A phenylalanine at the end of a helix is the centrepiece of this site on the target, a DUF952 domain-containing protein. All structures and effects here are computed rather than measured, each effect reflecting how a model rates the predicted interface.

Target: MTSSHPPMPPYIYKILPSAPESPMPAALAASDLDRADGFIHTSTASVIPTTSRLFFSAAPALWILKLSTTALARDGARCLWEGPQGCVHVYAADAGLVSLGAANVVDVMRFVRREEEPWEEVFGKEDARAWLVDA

Starting minibinder, 71 residues: MRERLREALERQNPAFVEEITDADFRSMEAIVREAEDDEEAIANLGYKHRLLEPGSPPFDPEDVLAYVRGR

Predicted structure:
Amino acid sequence: MTSSHPPMPPYIYKILPSAPESPMPAALAASDLDRADGFIHTSTASVIPTTSRLFFSAAPALWILKLSTTALARDGARCLWEGPQGCVHVYAADAGLVSLGAANVVDVMRFVRREEEPWEEVFGKEDARAWLVDA
Amino acid sequence: MRERLREALERQNPAFVEEITDADFRSMEAIVREAEDDEEAIANLGYKHRLLEPGSPPFDPEDVLAYVRGR
Repeated sequence: MTSSHPPMPPYIYKILPSAPESPMPAALAASDLDRADGFIHTSTASVIPTTSRLFFSAAPALWILKLSTTALARDGARCLWEGPQGCVHVYAADAGLVSLGAANVVDVMRFVRREEEPWEEVFGKEDARAWLVDA
Repeated sequence: MRERLREALERQNPAFVEEITDADFRSMEAIVREAEDDEEAIANLGYKHRLLEPGSPPFDPEDVLAYVRGR
């Protein structure tokens, strides 16, 4: 059976409007949205700029978690292409919610924007583009 | 479009309108303006509302969209 979606990339990204615990714990607190929906909302690298602009425009800073899809799969998580292009929903193997933390978060980067600066400009800079690996 | 979007939201939930920021309104305007079709606009309006108020939606995205577009 052939997939109608591209293969899952080696990294997917979680956008946080507040700083995660540091150093990275075994389990981060889940967001209210993820708890309400029962899965983790993530994005591919390519849609991070647009997603940040459309949904997090009020945030003056964002922390992006770089997640290993290989590490998530090893823990039994299922990464599914659901919703608009570039959205990946991560489901636990069992009941409950996937725990993001030291086992699957490979890096964290903070991005800051000026009040009128669009997020797409921030993520368009060379450092951000190099960090947001698509393959 | 902001005036139409505000009216649509106020018809359904005026308290929600009082609580959200100008940036949130601009975000919802961009969602409607940039969507390729009504399905995308409805889905993204729904997602935006859940980011602002998880759980029960404060508005019906399909009805909001219809009002904004004059339907």

That phenylalanine is target Phe55, which the binder meets with its third and fourth helices. Target Leu33 and Leu54 extend the nonpolar surface, while target Asp37 and Arg53 supply charges. Each variant is built on the working design, the best so far, and all swaps are in the binder.

## R26D

Binder Arg26, on helix 3, has no lasting contact with the target. With aspartate there, the variant comes out behind in the prediction and has no reliable placement. The charge reversal may matter, but no lost contact explains it.

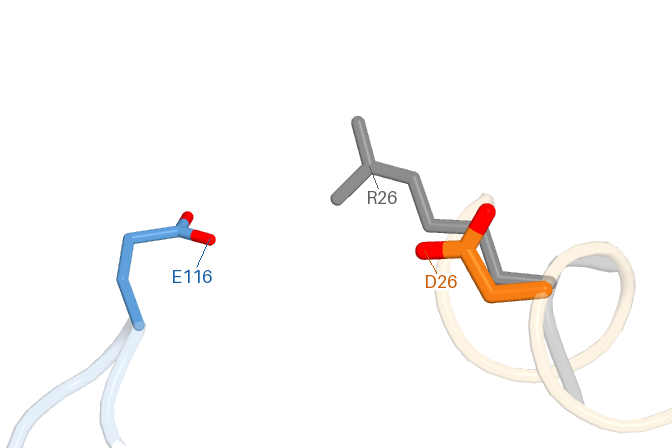
R26D laid onto the earlier pose near target Glu116, with the old side chain gray, the new one orange and target residues blue. Each close-up shows one of several predicted models, with close polar atoms joined by dashes; only those that persist from model to model count as bonds in the text.

## A43Y

This swap puts a large ring in place of binder Ala43, which sits on helix 4 without engaging the target. The prediction puts the variant behind. Its pose is uncertain, so what the tyrosine does in these surroundings is unclear.

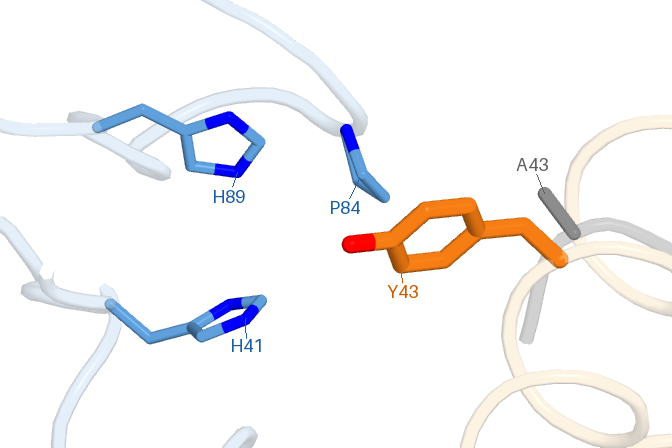
A43Y on the earlier pose, with target His41, Pro84 and His89.

## A23R

Binder Ala23, on helix 3, rests against target Ala58, and its backbone hydrogen-bonds to target Ser57. Arginine comes out behind, with no settled pose. A long, charged side chain may be hard to fit at such close quarters.

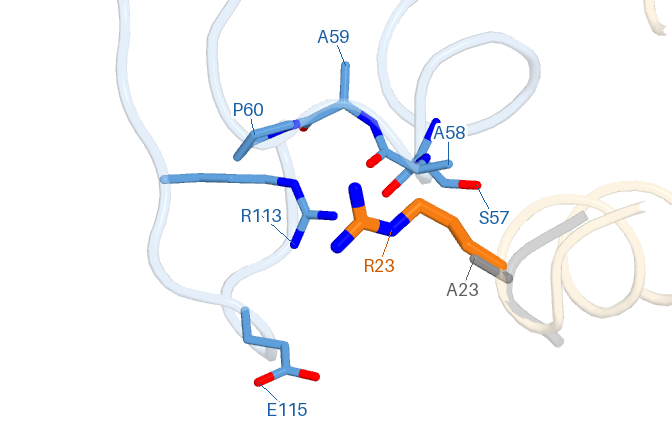
A23R on the earlier pose, with target Ser57, Ala58 and nearby residues.

## Y47L+R50F

On helix 4, binder Tyr47 touches target Leu33, His41 and Phe55, while binder Arg50 forms a salt bridge with target Asp37. The pair falls behind in the prediction and cannot be placed reliably. Phenylalanine cannot keep the bridge, a plausible cost, though the swaps are not separated.

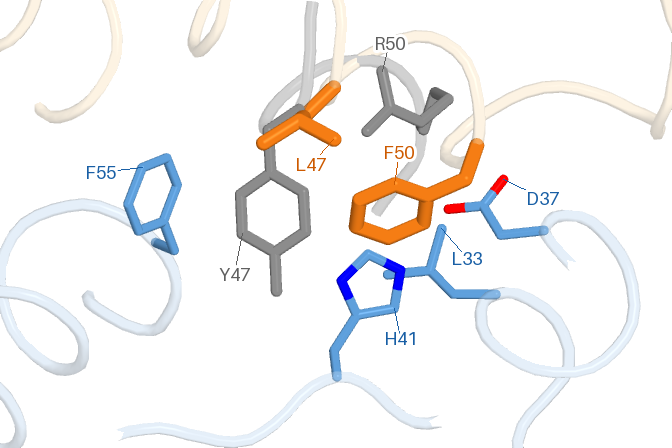
Y47L+R50F on the earlier pose, with target Leu33, Asp37, His41 and Phe55.

## K48Y

Binder Lys48, on helix 4, lies against target Phe55 and hydrogen-bonds to its backbone. Tyrosine here leaves the design behind in the prediction. The pose is doubtful; perhaps the rigid ring cannot bring its hydroxyl to where the flexible lysine bonds.

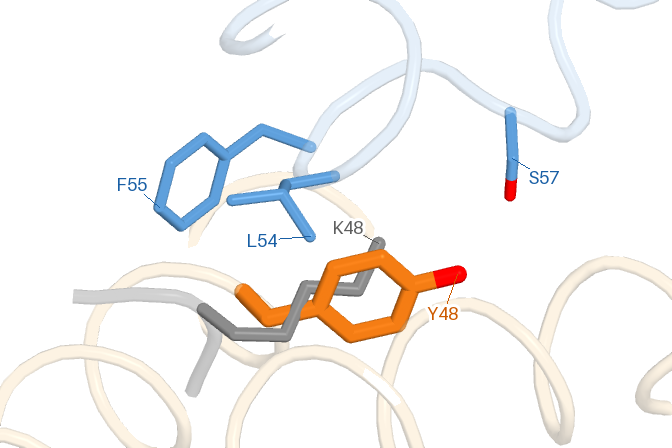
K48Y with target Leu54, Phe55 and Ser57.

## R50H

Binder Arg50, the partner of target Asp37, now changes alone. The variant comes out behind and lacks a dependable pose. Histidine is shorter and mostly uncharged, so it probably cannot sustain the salt bridge.

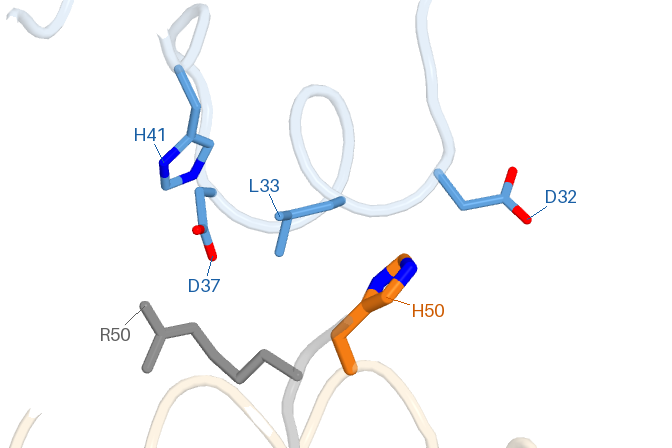
R50H on the earlier pose, with target Asp32, Leu33, Asp37 and His41.

## Y47V+L51W

Binder Tyr47 and its helix 4 neighbour Leu51 both contact target Leu33 and Phe55, with the tyrosine also reaching target His41. Shrinking one and enlarging the other comes out behind. No clear pose emerges, and tryptophan may be too bulky for this patch.

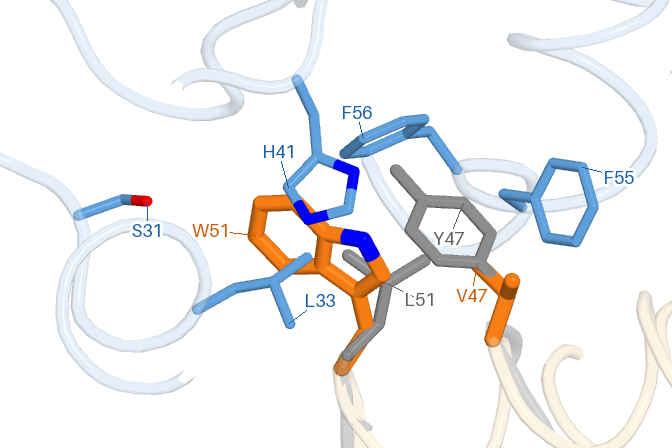
Y47V+L51W on the earlier pose, with target Leu33, His41, Phe55 and Phe56.

## D24E

Binder Asp24, on helix 3, only grazes target Ala58. Glutamate, the same charge on a longer arm, ends up behind in the prediction. Placement becomes uncertain, which so faint a contact does not explain.

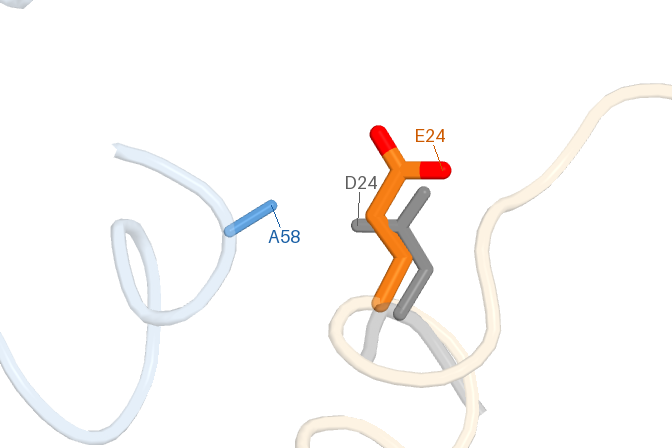
D24E on the earlier pose, beside target Ala58.

## Y47L+L51M

Binder Tyr47 and Leu51, which share target Leu33 and Phe55, become leucine and methionine. This variant comes out ahead in the prediction and becomes the working design.

Leu47 keeps both contacts but gives up target His41, while Met51 keeps both and adds target Phe56. Elsewhere, binder Asp24 gains a hydrogen bond to target Ser57, and binder Lys48 one to the backbone of target Leu54. Flexible methionine may follow the aromatic surface more closely, but the credit belongs to the pair.

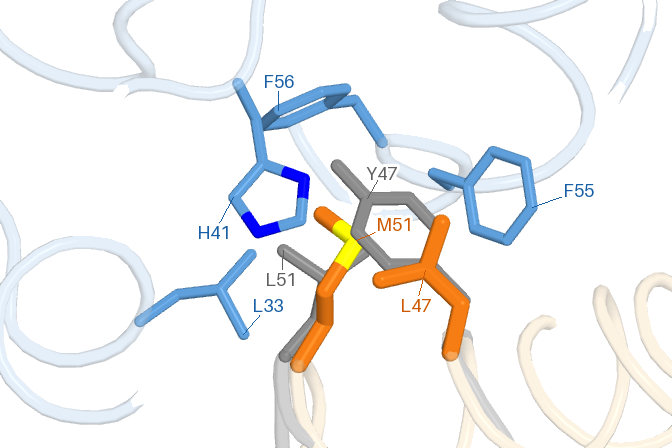
Y47L+L51M with target Leu33, His41, Phe55 and Phe56.

## N13R+L47Y

Binder Asn13 is a loop residue with no stable target contact, and binder Leu47 touches target Leu33 and Phe55. Adding arginine and restoring tyrosine puts the variant behind. Arg13 finds no partner, Tyr47 touches only target Phe55, and binder Met51 loses target Leu33. The larger ring may disturb packing alongside the methionine.

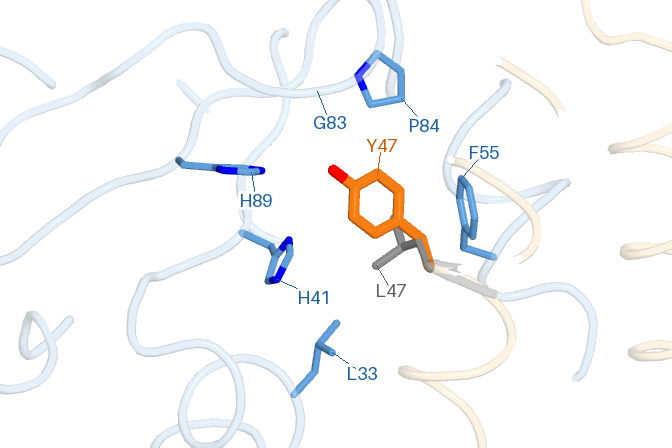
L47Y with target Leu33, His41, Phe55 and nearby residues.

## A23H+S27Y

On helix 3, binder Ala23 now just brushes target Ser57, while binder Ser27 hydrogen-bonds to that serine and touches target Leu54. With rings at both positions, the variant comes out far behind in the prediction. It has no trustworthy pose, possibly because this stretch has room only for small side chains.

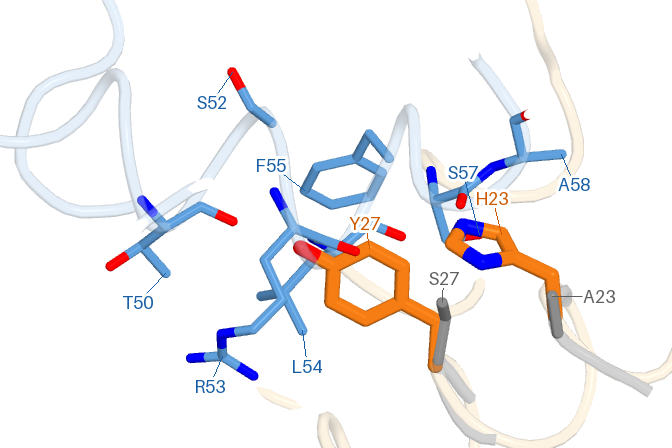
A23H+S27Y on the earlier pose, with target Arg53, Leu54, Ser57 and nearby residues.

## E34G+N44Y

Binder Glu34, on helix 3, forms a salt bridge with target Arg53, and binder Asn44, on helix 4, leans on target Phe55. The prediction leaves this variant far behind, its placement unresolved. Glycine removes the charge and may loosen the helix, while tyrosine may crowd target Phe55.

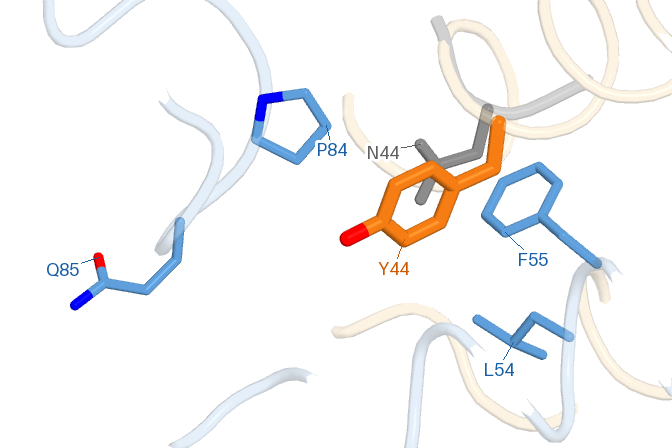
N44Y with target Leu54, Phe55, Pro84 and Gln85.

## R50K+M51W

Binder Arg50 pairs with target Asp37, and binder Met51 covers target Leu33, Phe55 and Phe56. Although the positive charge is kept, the variant lands far behind, without a credible pose. Lysine may miss arginine's reach, or tryptophan may overfill the patch; both readings fit the earlier variants.

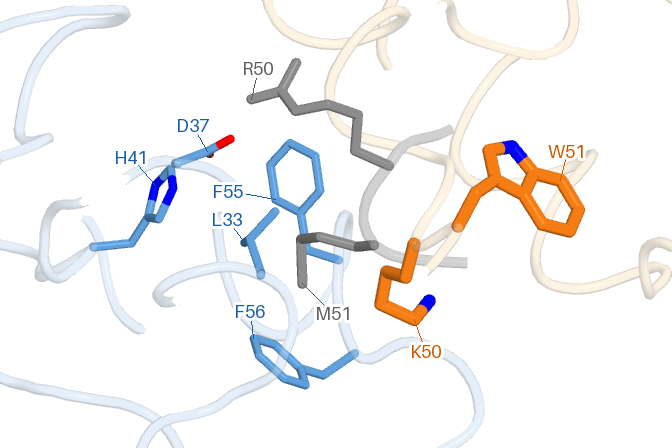
R50K+M51W on the earlier pose, with target Leu33, Asp37, Phe55 and Phe56.

## D24S+E36K

Binder Asp24 hydrogen-bonds to target Ser57, whereas binder Glu36, in a loop, has no regular target partner. Together the swaps come out behind. Ser24 only skims target Ser57 and Lys36 stays unengaged, so the lost hydrogen bond or the shift in charge could be responsible.

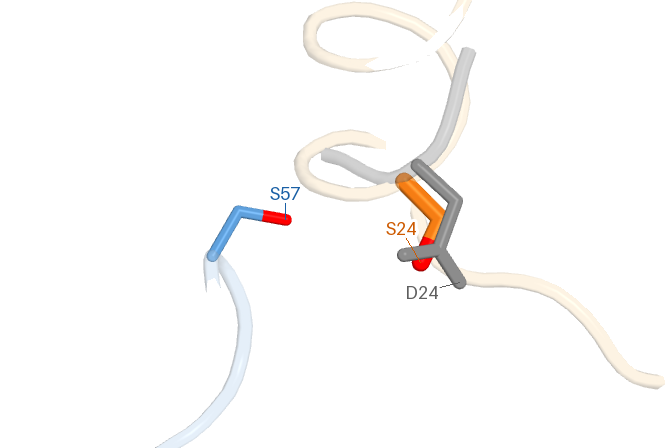
D24S beside target Ser57.

## A43Y+K48F

Binder Ala43 still makes no lasting contact, while binder Lys48 touches target Phe55 and bonds to the backbone of target Leu54. The aromatic pair comes out ahead in the prediction, and both swaps are carried forward.

Tyr43 lies against target Gly83 and Pro84 and hydrogen-bonds to target His89, and Phe48 stays on target Phe55. Binder Glu40 also reaches target Pro84, although binder Asp24 loses its bond to target Ser57 and binder Ser27 its packing against target Leu54. The wider footprint probably outweighs these losses. Since A43Y alone falls behind on the starting design, it seems to depend on Phe48, the earlier swaps, or both.

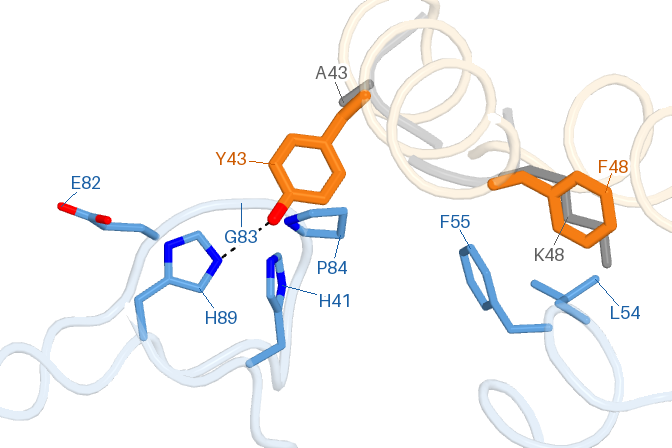
A43Y+K48F with target Leu54, Phe55, Gly83, Pro84 and His89.

## E34W+E40L

Binder Glu34 bridges to target Arg53, and binder Glu40, on helix 4, touches target Pro84. Making both nonpolar sends the variant far behind in the prediction, with no firm pose. Loss of the salt bridge is again a likely contributor, though it is not isolated.

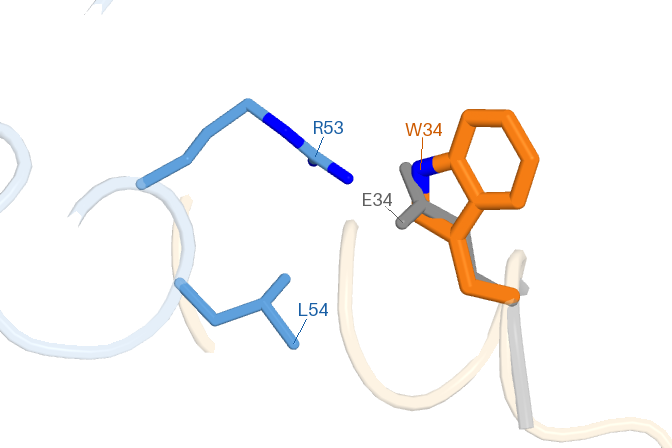
E34W on the earlier pose, with target Arg53 and Leu54.

## N44S+L47V

Binder Asn44 and Leu47 both meet target Phe55, and the leucine also meets target Leu33. The shorter replacements come out behind. Val47 keeps its partners and binder Tyr43 adds packing against target His89, but Ser44 only grazes target Phe55 and Pro84. Looser packing around that phenylalanine is the likely cost.

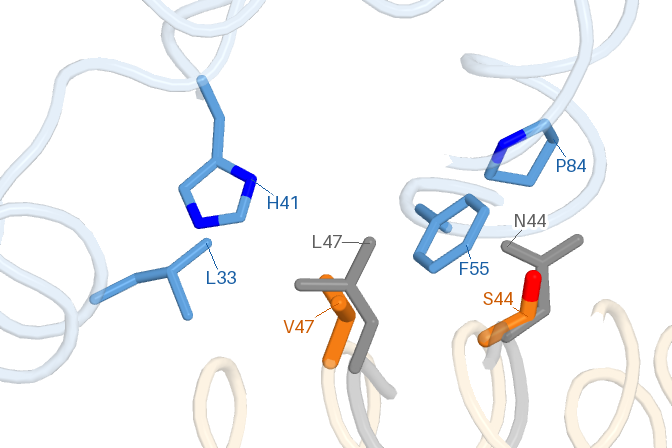
N44S+L47V with target Leu33, His41, Phe55 and Pro84.

## I31K+N44M

Binder Ile31, on helix 3, sits against target Leu54 and Phe55, and binder Asn44 also touches the latter. In the prediction this pair finishes far behind and cannot be positioned with confidence. A charge on the nonpolar patch is probably costly, and methionine may add crowding.

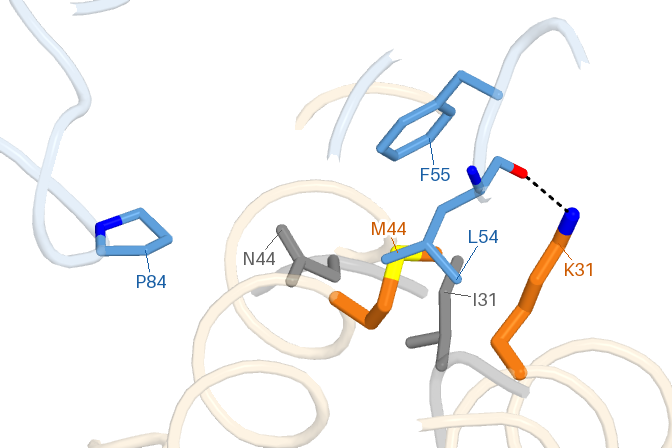
I31K+N44M with target Leu54, Phe55 and Pro84.

## H49F

Binder His49, on helix 4, has no persistent target contact. With phenylalanine there, the variant comes out far ahead in the prediction and becomes the working design. Phe49 does not engage the target either, but binder Arg50 now also packs against its partner, target Asp37. The contacts hardly explain so large a gain; the ring may steady the binder's own fold.

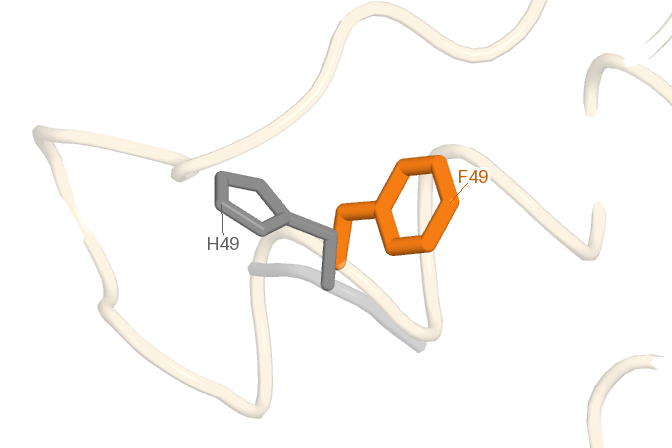
H49F, with no target residue close enough to be drawn.

## What the target wants

The best design overall carries A43Y+Y47L+K48F+H49F+L51M. It comes out far ahead of the start, with a confidently predicted interface.

Final sequence: MRERLREALERQNPAFVEEITDADFRSMEAIVREAEDDEEAIYNLGLFFRMLEPGSPPFDPEDVLAYVRGR

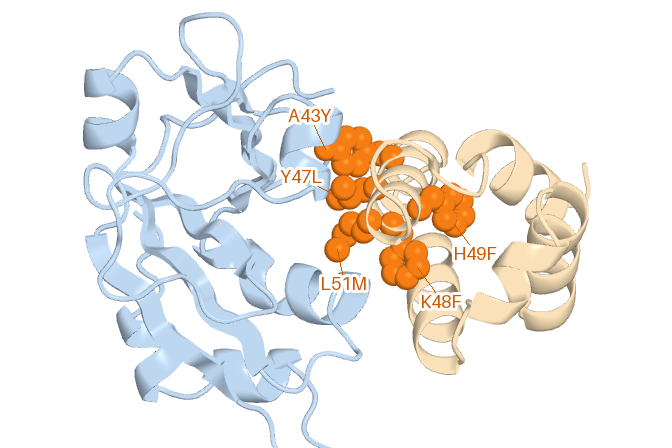
The final complex, with the target pale blue, the binder pale orange and side chains changed from the start as orange spheres.

The predictions favor a largely nonpolar cradle for target Phe55, built from binder Ile31, Asn44, Leu47, Phe48 and Met51. The leucine and methionine also cover target Leu33, and the methionine reaches target Phe56. At the edges, they favor keeping binder Glu34 opposite target Arg53, binder Arg50 opposite target Asp37, and a small hydrogen-bonding residue, binder Ser27, beside target Leu54 and Ser57. In this setting, binder Tyr43 extends the interface to target Pro84 and His89, and binder Phe49 appears to help indirectly.

The predictions disfavor bulk at binder positions 23 and 27, charge at 31, tryptophan at 51, shortening 44 and 47 together, and replacing either salt-bridging residue. Most of these warnings come from paired swaps, so they apply more firmly to the combinations than to any single change.